A leucine on one of the target's helices lies near the middle of this binding site, with polar side chains close by and a strand just beyond. The target is a stress-response A/B barrel domain-containing protein from flowering plants (Mesangiospermae), possibly just one domain of it.

Target sequence: MSPSRHKGVAERSNRTKQTSAPTNHDRTDRRVGGASTEKLRGSMAAGGGVVKHILLVRFKEEVTPERLDQLIRGYAALVDAVPSMKAFHWGTDVSIENMHQGFTHVFESTFESAEGVKEYIEHPAHVEFANVFLPLLEKVVIIDYKPTSVN

Starting binder, a 90-residue helical miniprotein: SEESRRIFNKLNFKFWLSFLKLKTEYESVKERGGEGSEEKLEEIEERMEEFLEKMRKEFEDKKDKLTEEQVEQMEEQMKYIKDEIEKLVQ

Every structure and outcome here is a computer prediction, with nothing measured at the bench.

That leucine is L134, and the binder's first helix lays F13, W16 and L20 against it. Further out, binder R5 and K23 form salt bridges with target E128 and E138. Each trial makes substitutions in the current lead, initially this starting binder, and is compared with it.

Do R to N at position 5, N to D at 9 and F to Q at 13 improve or worsen binding? Result: they are predicted to worsen it sharply. Binder F13 rests against target I121, H126, V127, A130 and L134. Glutamine keeps the backbone hydrogen bond to target N131 but loses that packing, and the E128 salt bridge goes too. New contacts, including binder D9 with target V127, apparently cannot compensate.

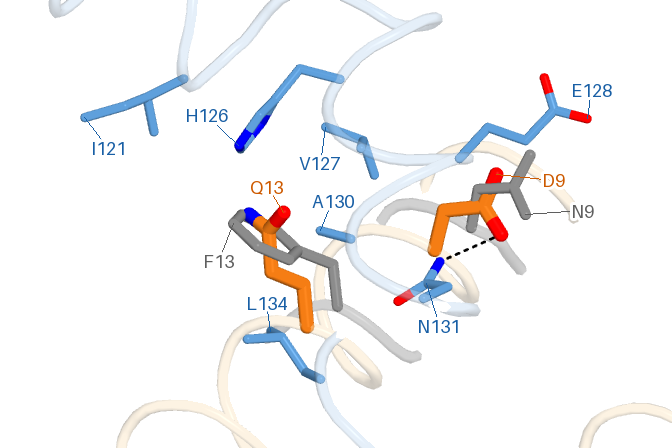
F to Q at 13 and N to D at 9 near target V127, N131 and L134, with old side chains gray, new ones orange and target residues blue. Dashes in these pictures mark polar contacts in a single prediction; the text follows the consensus of the predictions, so the two can differ.

What do N to Y at position 9, F to M at 13, L to R at 17 and L to A at 20 do to the strength of the complex? Result: they weaken it greatly in the model. No reliable docking emerges, so the explanation is inference: two side chains that pack on target L134 change, while a positive charge arrives beside it.

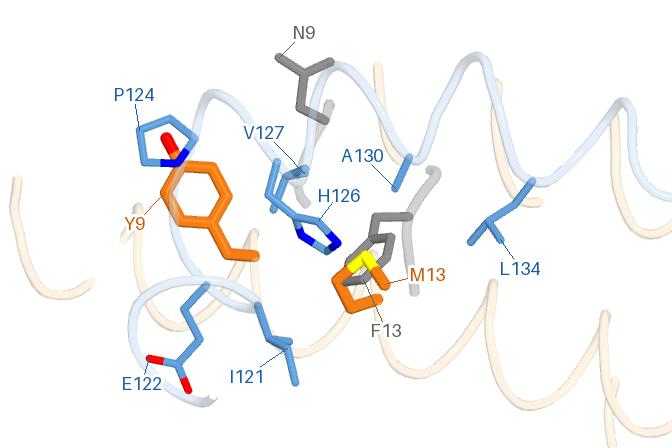
F to M at 13 and N to Y at 9, with target I121, H126, V127 and L134.

Would a variant with F to Y at position 13, K to L at 21, R to Q at 47 and K to E at 54 beat the current lead? Result: most likely yes, by prediction, and it becomes the lead. Tyrosine keeps the ring's contacts, except with target I121. Binder L21 grazes target V140, L20 reaches target L137, and T24 meets target K139 and hydrogen bonds to the V140 backbone. Positions 47 and 54 make no lasting contact. The broader grip may explain the gain, though no substitution is isolated.

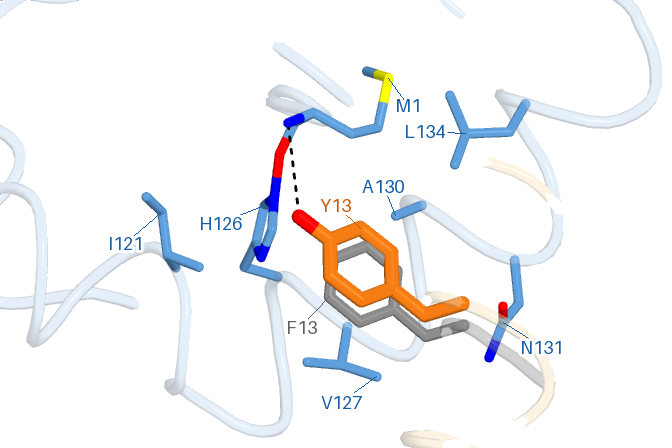
F to Y at 13, with target H126, V127, A130 and L134.

Is binding helped or hurt by Y to N at position 13, L to A at 20 and E to I at 27? Result: hurt, the model predicts. Asparagine loses the ring's packing, and alanine leaves target L134 and L137. Isoleucine removes a negative charge near target E138 and packs there, but binder K23 loses its salt bridge to that residue. The lost packing probably outweighs any relief.

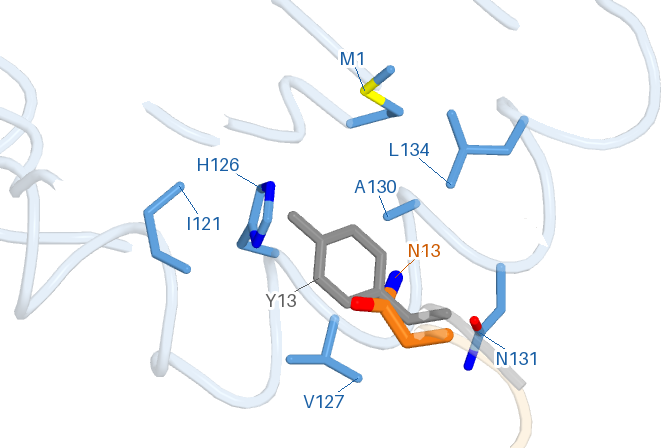
Y to N at 13, with target H126, V127, N131 and L134.

How does the complex fare with R to L at position 5, L to Q at 20 and L to Y at 21? Result: it is predicted to be much weaker. Binder Q20 trades packing on target L134 and L137 for hydrogen bonds to their backbones, plausibly a poor exchange on a greasy surface. The salt bridge to target E128 disappears, as does position 21's light touch on V140.

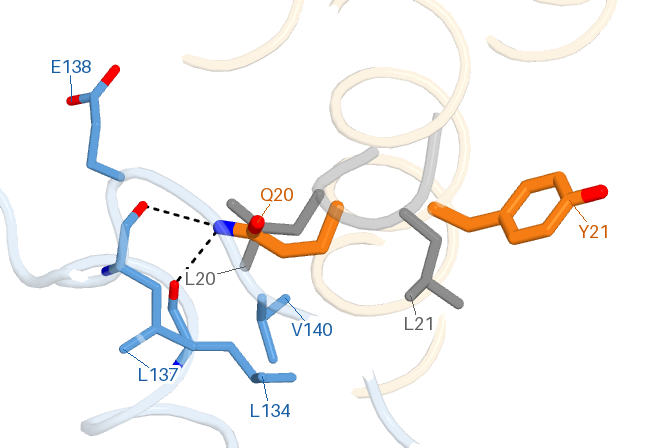
L to Q at 20 and L to Y at 21, with target L134, L137 and V140.

Would K to E at position 10, L to F at 17 and R to Y at 32 outdo the current lead? Result: probably not, as predicted binding falls far short. Binder F17 keeps target L134 and adds I142, while Y32 reaches target Q101. The binder also shifts, perhaps to accommodate the extra bulk, but the contacts alone do not explain the drop.

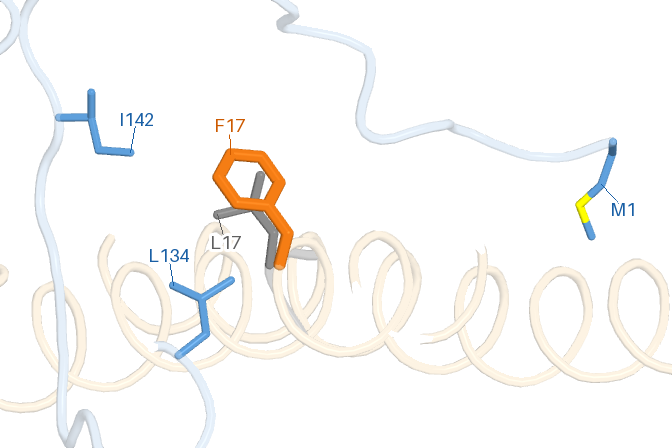
L to F at 17, with target L134 and I142.

Do Y to F at position 13, S to A at 37, L to E at 52 and V to A at 71 raise or lower affinity? Result: neither; the prediction looks neutral, and the lead stays. Phenylalanine regains target I121 as the binder shifts, and the other positions have no stable target contact. Either ring seems to suit position 13, suggesting that the hydroxyl is dispensable.

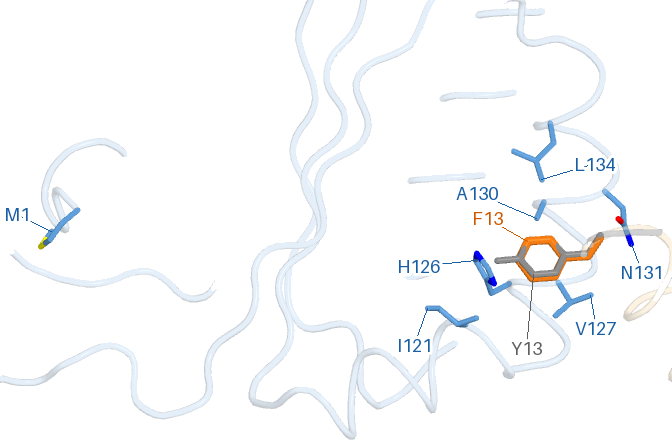
Y to F at 13, with target I121, H126, V127 and L134.

What do K to H at position 10, Y to D at 13 and L to G at 17 do to the complex? Result: they are expected to weaken it severely. The model cannot place this binder with confidence. Aspartate would put a charge where the ring meets target V127, A130 and L134, while glycine removes another L134 contact and may loosen the helix.

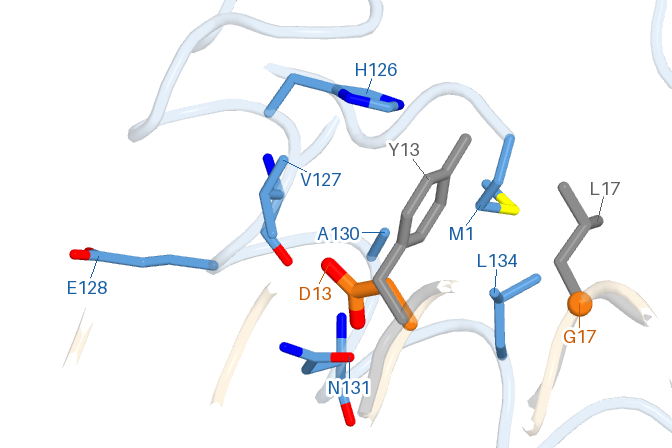
Y to D at 13 and L to G at 17, overlaid on the lead's pose near target V127, A130 and L134.

If built, would R to Y at position 6, Y to T at 13, L to M at 20 and K to Y at 23 bind better than the current lead? Result: probably not; it is predicted to trail badly. The binding arrangement is uncertain. Threonine is presumably too small to replace the ring, and tyrosine at 23 cannot form a salt bridge with target E138.

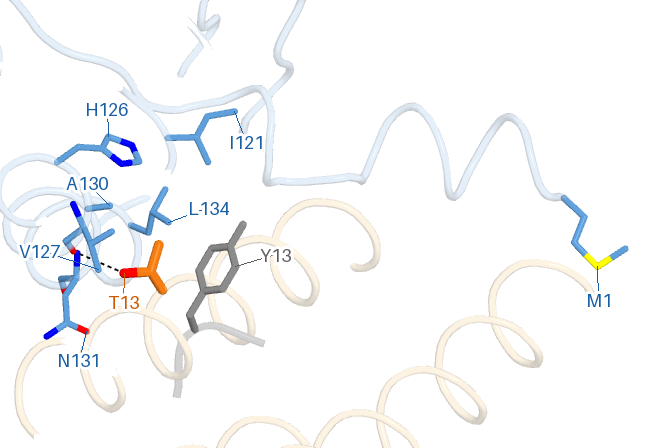
Y to T at 13, with target H126, V127, A130 and L134.

Does binding improve or worsen with N to T at position 9, W to L at 16, K to Y at 23 and Y to W at 80? Result: computed binding worsens greatly. Binder L16 still touches target L134 and P135, but offers less surface than tryptophan. Binder Y23 gives up the salt bridge and backbone hydrogen bond to target E138, and W80 loses the hydrogen bond to target K60. Any of these could contribute.

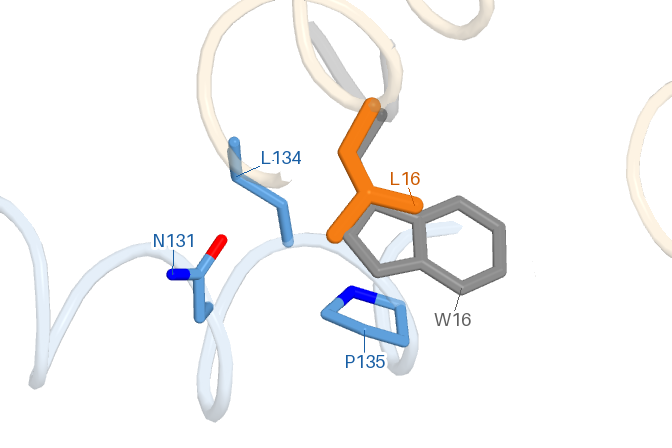
W to L at 16, with target N131, L134 and P135.

What happens to the complex with K to P at position 10, L to W at 17 and R to N at 32? Result: its predicted strength plunges. No dependable pose is found. Proline lacks the backbone hydrogen that a helix needs and may distort the turn before binder Y13, while tryptophan may crowd target L134.

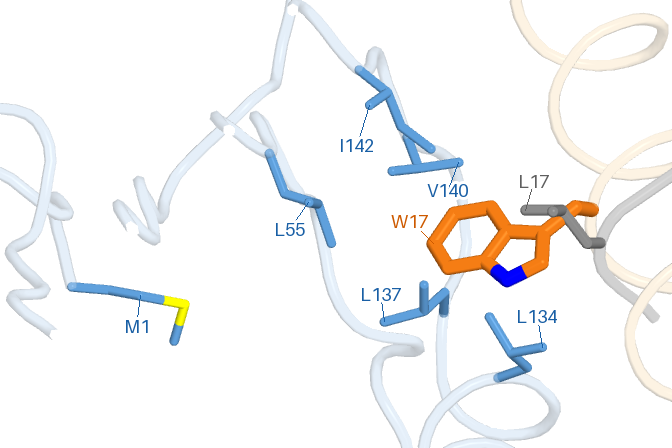
L to W at 17, with target L134, L137, V140 and I142.

Would R to K at position 5, R to A at 32 and E to Q at 75 overtake the current lead? Result: probably not; they are predicted to be about even, so the lead stands. Lysine only brushes target E128, and the other positions stay off the interface. The arginine's salt bridge therefore seems to add little.

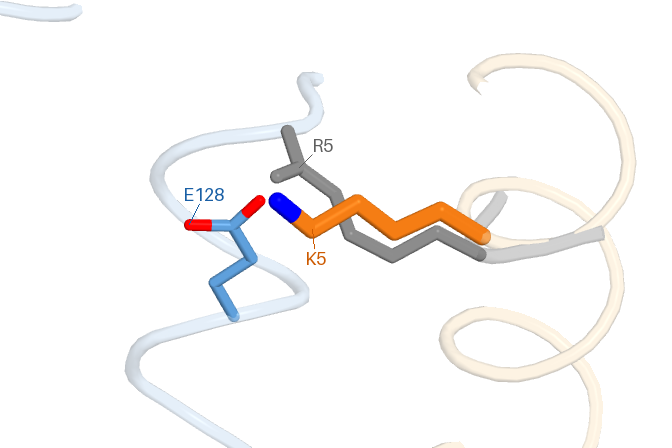
R to K at 5, with target E128.

Do K to L at position 10, Y to N at 13, L to D at 20 and R to Q at 32 help or hinder binding? Result: they hinder it heavily in the prediction. The binder finds no convincing placement. It lacks the ring at 13, and aspartate would face target L134, L137 and V140, where burying a charge should be costly.

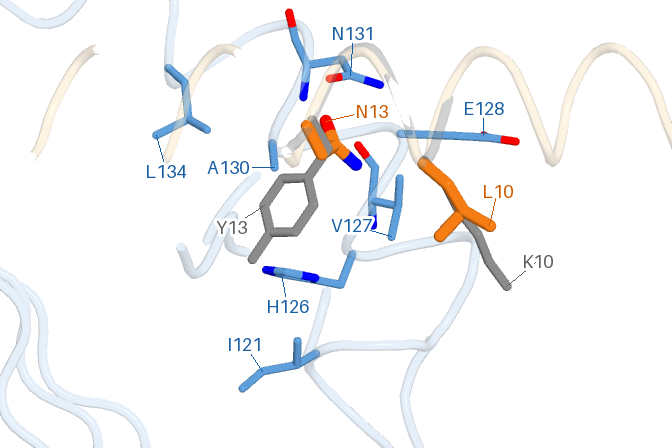
Y to N at 13 and K to L at 10, overlaid on the lead's pose near target V127, N131 and L134.

How do W to F at position 16, L to V at 21 and T to A at 24 affect the complex? Result: it is modelled as far weaker. Binder F16 stays on target L134 and P135, but V21 and A24 lose hold of the target's strand, including the hydrogen bond to V140. Binder L20 also leaves target L137, and the E138 salt bridge breaks. These modest trims seem to loosen that whole end of the interface.

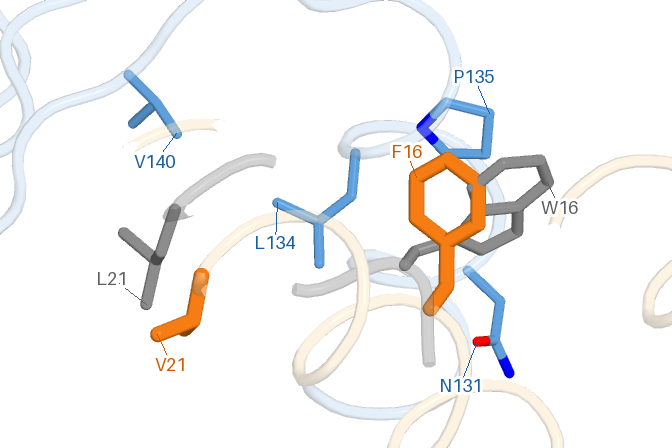
W to F at 16 and L to V at 21, with target L134, P135 and V140.

Would R to K at position 5, S to G at 28 and Q to F at 73 beat the current lead? Result: most likely yes, the model predicts, and this becomes the lead. None of the new residues holds a stable target contact, and the E128 salt bridge is gone. Binder N12 gains a hydrogen bond to target N131, but so it does in some much weaker variants. The contacts leave this gain unexplained.

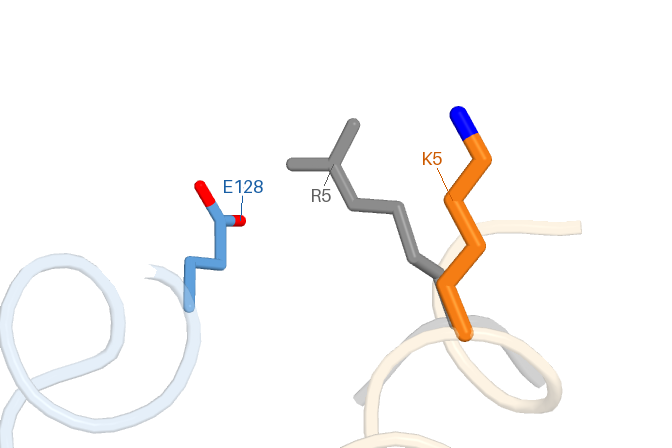
R to K at 5, with target E128.

This is the best design overall, with a confidently modelled interface and far better predicted binding than the start. It carries lysine at 5, tyrosine at 13, leucine at 21, glycine at 28, glutamine at 47, glutamate at 54 and phenylalanine at 73.

Final binder: SEESKRIFNKLNYKFWLSFLLLKTEYEGVKERGGEGSEEKLEEIEEQMEEFLEEMRKEFEDKKDKLTEEQVEFMEEQMKYIKDEIEKLVQ

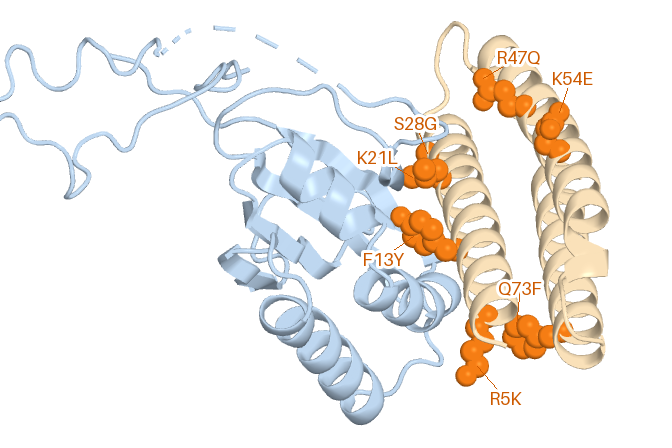
The final complex, with the target pale blue, the binder pale orange and side chains that differ from the start as orange spheres.

For this target, the predictions favor a helix with a hydrophobic stripe centred on target L134. Binder position 13 wants tyrosine or phenylalanine against target H126, V127 and A130. Tryptophan at 16 covers target L134 and P135, and leucines at 17 and 20 complete the stripe.

The favored designs surround it with polar contacts: binder N9 and N12 to target N131, K23 to E138, T24 to the V140 backbone and Y80 to K60. The salt bridge from position 5 appears optional.

Since substitutions always come in groups, the warnings are inferences. The predictions argue against small, polar or charged replacements for the ring at 13 or the leucine at 20, bulky rings at 17, smaller side chains at 16, losing K23 or T24, and proline or glycine in the middle of the binding helix.